# A nanobody on an acidic helical surface

How does a binder cover a surface where carboxylates and greasy side chains lie side by side? Carboxylates give up their water only at a cost, which hydrogen-bond donors or positive charges must repay, while nonpolar patches call for a close fit. This is the problem posed by a largely helical site on a DUF4254 domain-containing protein from Nocardia cyriacigeorgica. The sequence shown may be just one domain of that protein.

Target: MPIGDNMLPSADELLSAIRCGRTDGAPLREWAWQLAVLYRDLIVDARERTGIRAGISGIVHDIDSWLAGQLPNTRCGPVKGTESLGSVVARLAEAQVVACWELTRLPAGDDRVHRAWVQLAELRDGYDDLVPVVASGRIDLPRSWRGIDDAEREFNDPDYRNRARRERR

Starting nanobody: QVQLVESGGGLVQAGGSLRLSCAASRSILRAYYIGWYRQAPGKQRELVADISRSGSTDYADSVKGRFTIARDNAKNTAYLQMNSLKPEDTAVYYCNARPSYPGGPDLWGQGTQVTVSS

Here is the predicted structure of the unmutated complex.
């Protein structure tokens, strides 16, 4: 059966959490707020880029794991999505953070301000269209995948390089 | 609302050890730099140690080599291991979580008392 109305907030509710931390204890809104903290830091904290991106990936993973635990069993013939819910929420948080940054830094008529606003509006509308389809079980979203990040981390890990060399013996 | 709760304080003899813990109610700590601060009576609050999201640490000169900060993002907890304690380490110890960007939110615990007797 469908999940409760409060489980998947509207874009406005998520954006309220993203802008000002208003979460009302709702887990998805709390994750959205944490994503906003990380994206703001990504702009100003060059030394922590890898740690910040790992944090973003971890939150995306947690959102997707949480959603998987909330959804009913797959219905016969559901539509397949290509983006996880966690990735969608992260993109919305990024768009809001970038839009706020550009709006405070550049003249209102600047093309970058316009592009940031358009991006946010499109993602906001897309999220609101997605919510009822996910809540009703009519779409099957993939789970988060750490993919290239895991491969990159393993390649740069000294223990991995030493293990690979030893295994060739 | 997310709350930070410190634990592990108490009375200890000089030369002893204590481990402070800072727990958060949800998986929020991975988003922040975590710091331990202390405030002795009549003194300004001072940074003791901090740890970045990637695990990079920094220590006040007065505690370097004796204190170790750690974070466990999976348990949503941070720790301060305090070894070779001295009477001058006596203070209320506070856990803090904050972003790097200016004017961002600070999360503070209520503090835990550490008293080192000679």
């Amino acid at each position: 059966m469908p999940i409760g109305d409060n489980m998947l907030p509207s874009a406005d509710e998520l954006l309220s959490a993203i802008r000002c931390g208003r979460t009302d204890g709702a887990p998805l809104r709390e994750w959205a707020w944490q994503l906003a903290v990380l994206y703001r830091d990504l702009i100003v904290d060059a030394r922590e880029r890898t740690g910040i991106r790992a944090g973003i990936s971890g939150i995306v993973h947690d959102i997707d794991s949480w959603l998987a635990g909330q959804l009913p069993n797959t219905r016969c013939g559901p539509v397949k999505g290509t983006e996880s819910l966690g990735s969608v929420v992260a993109r919305l948080a990024e768009a809001q953070v970038v839009a706020c940054w550009e709006l405070t830094r550049l003249p209102a008529g600047d093309d970058r301000v316009h592009r940031a606003w358009v991006q946010l509006a499109e993602l906001r509308d897309g999220y609101d269209d997605l919510v009822p389809v996910v809540a009703s079980g009519r779409i099957d979203l993939p789970r988060s995948w750490r993919g290239i990040d895991d491969a990159e981390r393993e390649f740069n890990d000294p223990d991995y390089r030493n293990r690979a060399r030893r295994e060739r013996r | 609302q997310v709350q930070l709760v410190e634990s592990g304080g108490g009375l200890v003899q000089a030369g002893g050890s204590l481990r402070l813990s800072c727990a958060a109610s949800r998986s929020i700590l991975r988003a922040y730099y975590i710091g331990w601060y202390r405030q002795a009576p009549g003194k300004q609050r001072e940074l003791v140690a901090d740890i970045s999201r990637s695990g990079s640490t920094d220590y006040a000169d007065s505690v370097k080599g004796r204190f170790t900060i750690a974070r466990d993002n999976a348990k949503n907890t941070a720790y301060l291991q305090m070894n070779s304690l001295k009477p001058e380490d006596t203070a209320v110890y506070y856990c803090n979580a904050r972003p790097s960007y200016p004017g961002g939110p600070d999360l503070w615990g209520q503090g835990t008392q550490v008293t080192v007797s000679s």

All structures and outcomes here are computed: a model's assessment of the predicted interface, rather than an experiment, decides how each variant fares. Residues are numbered sequentially along each chain, not by an antibody scheme. Every substitution is in the binder, and each variant is built on and compared with the baseline, the best design up to that point.

The starting nanobody uses all three of its binding loops. CDR1 lies along target E30, Q34, V37 and L38 and reaches D62. CDR2 faces target D41, D45 and E48, and CDR3 runs from target W33 to D45.

## CDR3 and CDR1 along the helix

The first substitution is S100Y. Binder S100 makes a backbone hydrogen bond to target D41, and both rests against and hydrogen-bonds to target D45. Computed binding goes down sharply, and the model cannot place the variant with confidence. A tyrosine ring is probably too bulky for the space beside these aspartates.

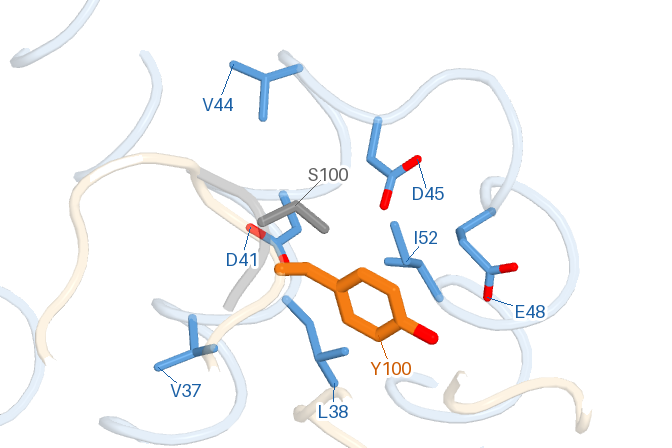
S100Y, laid onto the earlier pose near target D41, V44 and D45, with the old side chain gray, the new one orange and target residues blue, as in all the close-ups. The close-ups each come from a single predicted structure, whose polar contacts are dashed; the text goes by what most predictions agree on, which may be fewer bonds.

In CDR1, S27G replaces a serine that makes a backbone hydrogen bond to target Q34. The predicted effect is positive, and G27 enters the baseline. The glycine has no steady partner, and binder S52 no longer packs against target E48, so the contacts do not explain the gain. Greater backbone freedom may let the loop settle more comfortably.

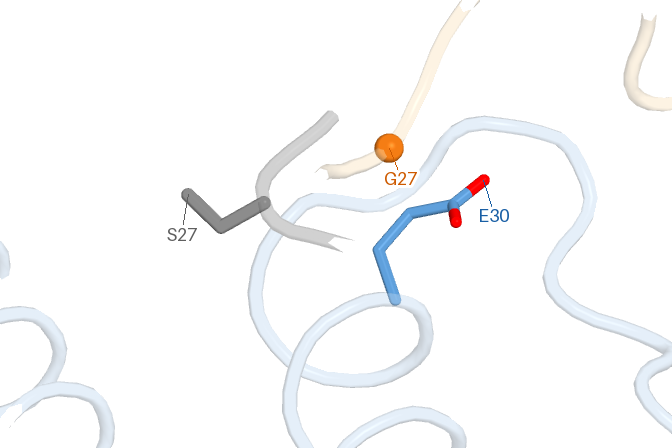
S27G near target E30, with the old binder laid onto the new pose.

S100T adds a methyl group to the serine that bonds to target D41 and D45. It is predicted to impair binding severely, leaving no reliable pose. Threonine keeps the hydroxyl, so its branched shape is the likelier difficulty in this setting.

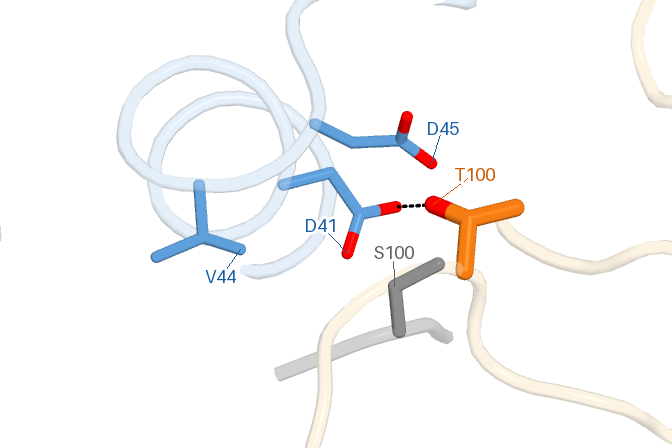
S100T with target D41, V44 and D45.

Binder Y32 lies against target Q34 and V37 in the current baseline, and Y32N exchanges its ring for a short amide. Computed binding drops steeply, and the placement of the nanobody becomes uncertain. Asparagine is a poor partner for valine, and the ring may also support the shape of the binder's own loops.

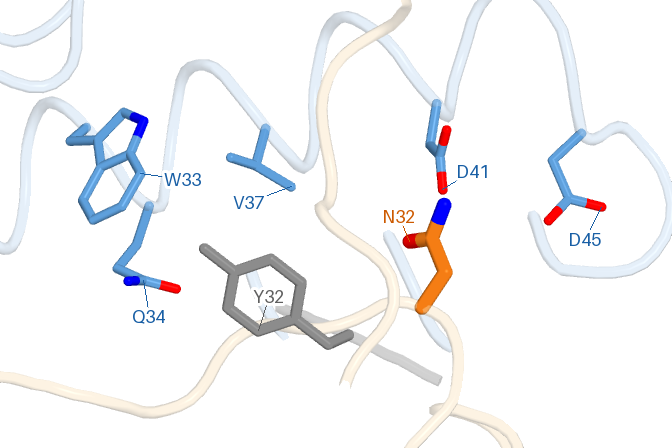
Y32N, laid onto the earlier pose near target W33, Q34 and V37.

Y101F removes the hydroxyl from a CDR3 tyrosine that packs against target V37 and R40 while its backbone bonds to D41. The predicted effect is strongly negative. F101 keeps the backbone bond and the R40 contact but trades V37 for V44. Binder S100 moves against target D41, while binder Y33 and P99 lose their packing on target D45 and V37, respectively. The cost may lie in this wider rearrangement, since the tyrosine hydroxyl has no evident bonding partner on the target.

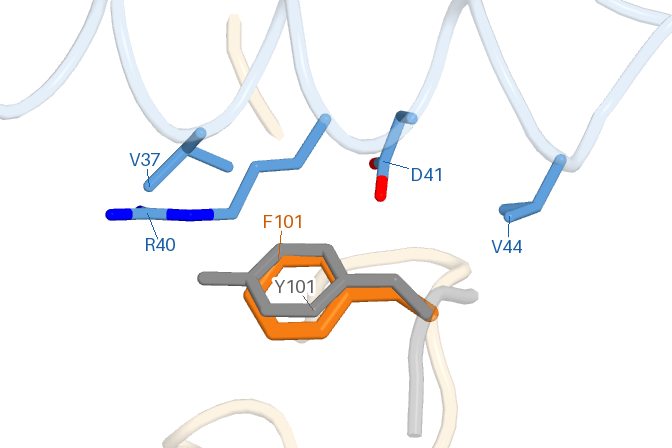
Y101F with target V37, R40, D41 and V44.

A31I enlarges a CDR1 alanine that sits against target Q34 and L38. This is expected to enhance affinity, and I31 joins G27 in the baseline. Isoleucine keeps both contacts and also reaches target V37. Fuller coverage of the nonpolar patch plausibly outweighs the accompanying losses: binder R30 gives up a hydrogen bond to the backbone of target G58, and binder P99 eases away from V37.

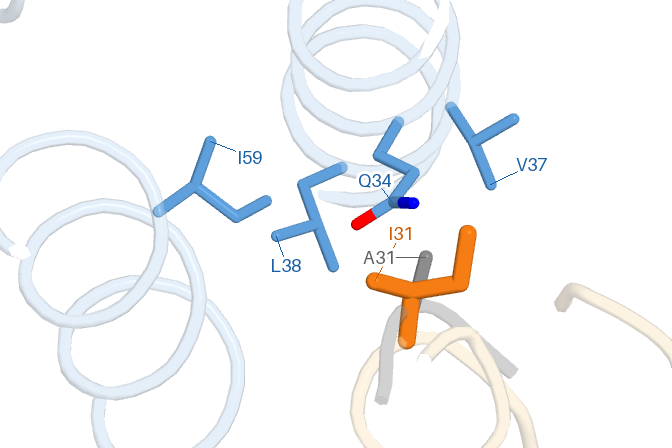
A31I with target Q34, V37, L38 and I59.

## CDR3 beside the aspartates

P99S replaces a proline that now only grazes target V37 and D41. Computed binding is essentially unchanged, and the baseline keeps its proline. The serine is just as peripheral, although packing appears elsewhere: binder R30 on target G58, S100 on D41 and P105 on V37. Additional contacts need not add up to a better predicted interface.

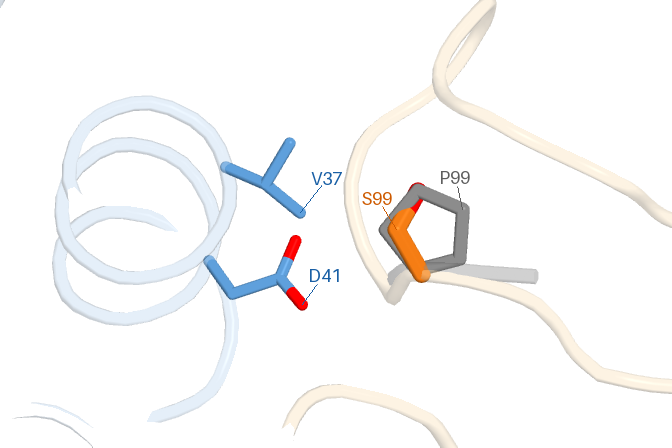
P99S with target V37 and D41.

S100T returns, now with I31 present, replacing the serine that still bonds to target D41 and D45. It is expected to reduce affinity, though less drastically than before. This time the model yields a pose, in which threonine keeps the hydrogen bonds and also touches target V44. The contacts show no obvious defect, but the branched side chain may strain the loop.

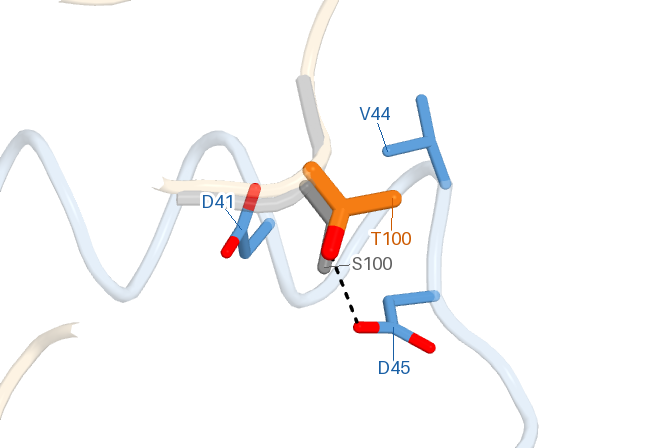
S100T beside target D41, V44 and D45.

## The arginines and position 101

R26N, R30H and R53Q together replace three binder arginines. R26 forms a salt bridge with target E30, while R30 bridges to D62 and leans on I59. R53 bridges to target D41, D45 and E48, packs against D41, G51 and I52, and makes a backbone bond to E48. Computed binding falls heavily, and no dependable pose emerges. Removing so much positive charge opposite an acidic surface is the likely cause, but the loss cannot be divided among the substitutions.

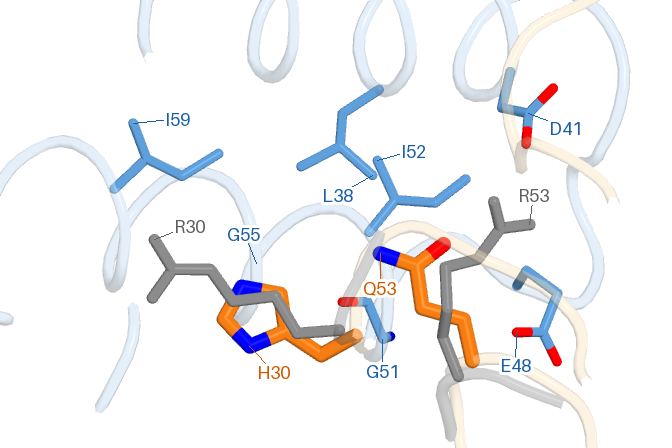
R30H and R53Q, laid onto the earlier pose near target D41, E48, I52 and I59.

Y101L puts an aliphatic side chain in place of the ring lying on target V37 and R40. The predicted effect is large and negative. Leucine retains the backbone bond to target D41 and touches V44, but leaves both V37 and R40. A flat ring probably covers this surface, including the long arginine side chain, better than a short branched group does.

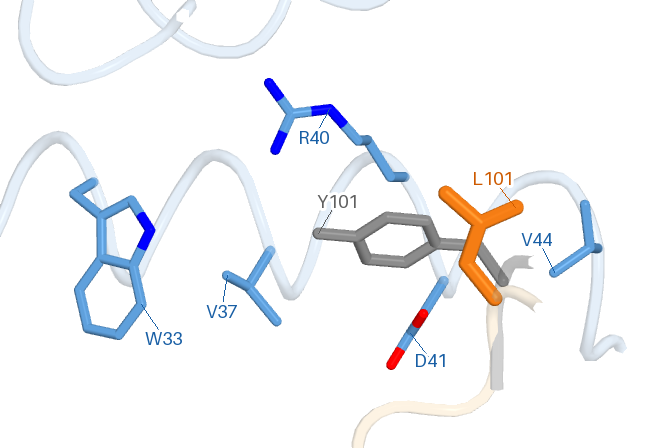
Y101L with target V37, R40, D41 and V44.

Y101W offers the same V37 and R40 surface a larger ring system. Computed binding goes down, though by less than with leucine. The new tryptophan keeps target R40 and the backbone bond to D41 but, like phenylalanine, exchanges V37 for V44. Aromatic character alone is apparently not enough to match tyrosine in this baseline.

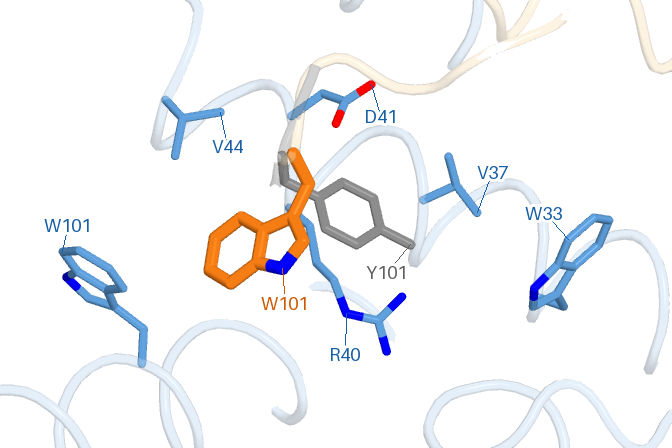
Y101W with target V37, R40, V44 and the target's own W101.

P99S, S100T and Y101F jointly rewrite the CDR3 stretch that brushes target V37, bonds to D41 and D45, and covers R40. The predicted effect is neutral, so the baseline stands. S99 stays peripheral, T100 gains a further hydrogen bond to target D41, and F101 packs against target R40, V44 and W101. Binder P105 also meets target V37. Two of these substitutions were unfavorable alone, so their effects seem to depend on their neighbors, perhaps through a different seating of the loop.

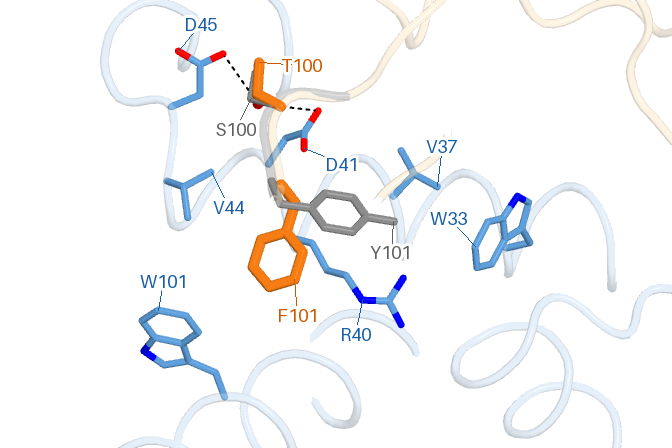
Y101F and S100T with target R40, D41, V44, D45 and W101.

R53A, S100V and Y101N change three binder residues that converge on target D41. Between them they also engage target V37, R40, D45, E48, G51 and I52. The combination is predicted to impair binding greatly, and the model finds no convincing arrangement. A charge, a hydroxyl and a ring vanish at once, and any of these losses could contribute.

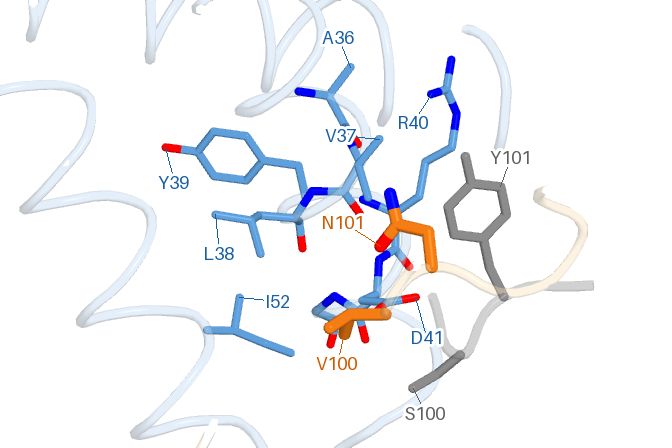
Y101N and S100V, laid onto the earlier pose near target V37, R40 and D41.

## Around target E48 and Q34

R53N alters only the CDR2 arginine that pairs with target D41, D45 and E48 and lies along G51 and I52. Computed binding goes down a long way, with no trustworthy pose remaining. Asparagine can donate hydrogen bonds, but it presumably lacks the reach and charge to serve this cluster of carboxylates. This variant shows that R53 matters to the prediction in its own right.

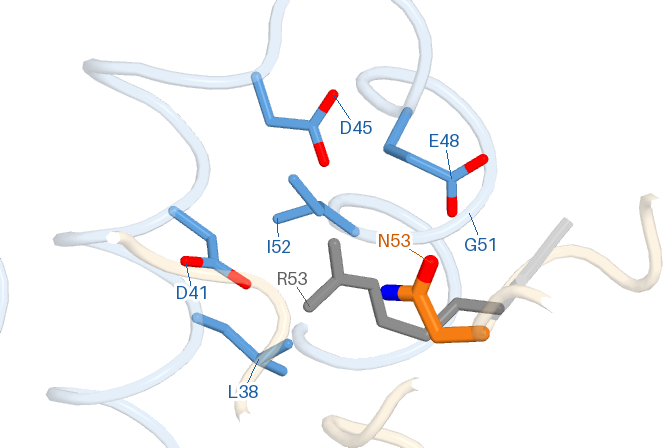
R53N, laid onto the earlier pose near target D41, D45, E48 and I52.

G27S, I28A and S54G come as a set. Binder G27 only skims target Q34, I28 packs against it, and S54 bonds to target E48 through both backbone and side chain. Together they are expected to reduce affinity markedly, and the pose is unresolved. The set reverses an earlier gain, trims a packing group and removes a hydroxyl, so no single cause can be assigned.

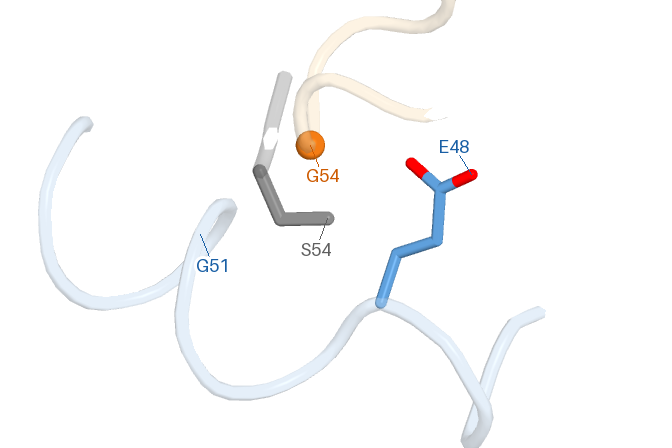
S54G with target E48 and G51.

S54R places a positive charge where the serine hydrogen-bonds to target E48. The predicted effect is strongly negative, and the nanobody has no well-defined placement. Although arginine complements glutamate in charge, the position probably suits a short donor at close range. Binder R53 already pairs with E48, and a second arginine may crowd it.

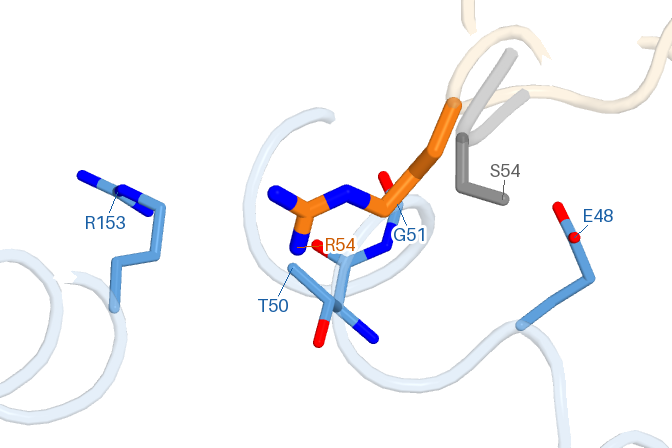
S54R, laid onto the earlier pose near target E48, T50, G51 and R153.

## The aromatic contacts and the outer acids

Y32F, P99S and Y101F span CDR1 and CDR3. In this baseline, binder Y32 only brushes target W33 and V37, and P99 brushes V37 and D41. Y101 covers target V37 and R40 and bonds to D41 through its backbone. Computed binding goes up, and all three substitutions pass into the baseline.

F32 and S99 remain marginal contacts, while F101 keeps the backbone bond and packs against target R40, V44 and W101. Binder S100 settles against target D41, and binder P105 against V37. The F101 contact with target W101 appears in both variants that also carry S99, suggesting that serine helps the loop reposition the ring. Even so, the gain belongs to the combination, since no variant isolates its source.

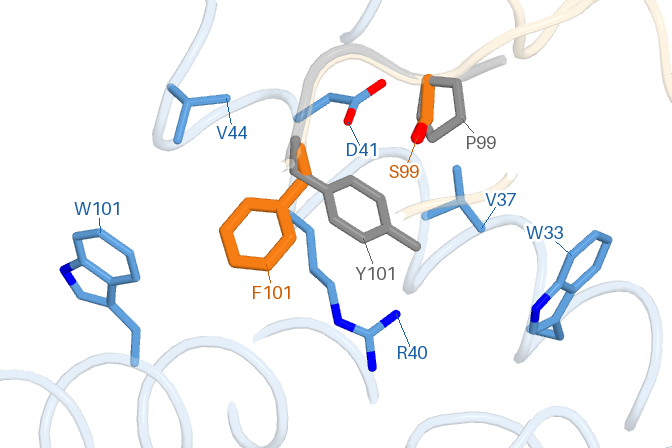
Y101F and P99S with target V37, R40, D41, V44 and W101.

R26Y, R30Y and S100A replace the arginines paired with target E30 and D62, along with the serine bonded to D41 and D45. The set is predicted to impair binding and is not retained. Y26 packs against and hydrogen-bonds to target E30, while Y30 touches target G55 and bonds to the backbone of I59. A100 keeps the backbone bond to target D41 but cannot hydrogen-bond to D45, and binder R53 loses its salt bridge to target E48. The new neutral contacts probably fail to repay the lost charge pairs and hydroxyl, though the individual costs are unknown.

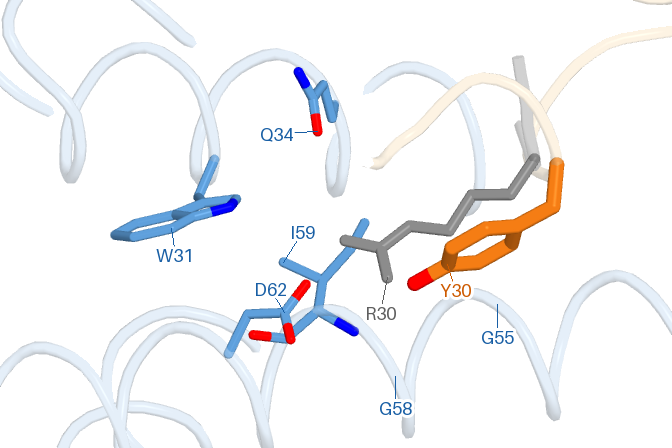
R30Y with target G55, G58, I59 and D62.

## The interface as a whole

The best design carries S27G, A31I, Y32F, P99S and Y101F. Its predicted binding is far better than that of the starting nanobody, and its interface is modelled with confidence.

Final nanobody: QVQLVESGGGLVQAGGSLRLSCAASRGILRIFYIGWYRQAPGKQRELVADISRSGSTDYADSVKGRFTIARDNAKNTAYLQMNSLKPEDTAVYYCNARSSFPGGPDLWGQGTQVTVSS

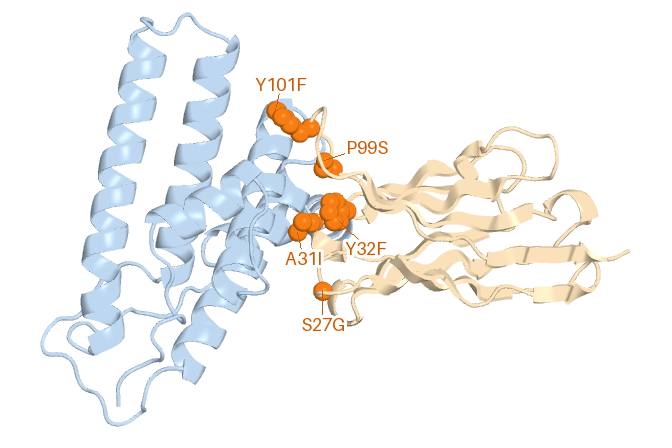
The final complex, with the target pale blue, the binder pale orange and the side chains that differ from the start as orange spheres.

The predictions favor a binder that meets target D41, D45 and E48 with a long cation at position 53 and small hydroxyl side chains at 54 and 100, supported by binder Y33 and S52. They also favor keeping R26 and R30 opposite target E30 and D62, although these arginines were only replaced in combinations.

On the nonpolar surface, they favor isoleucine at binder position 31 over target V37 and L38, with glycine at 27 and a ring at 32. Position 101 does best with a single aromatic ring against target R40: tyrosine in the original loop, or phenylalanine when accompanied by F32 and S99. The changes to avoid are shortening and neutralizing R53, adding bulk at 54 or 100, placing a small polar residue at 32, and putting leucine or tryptophan alone into position 101.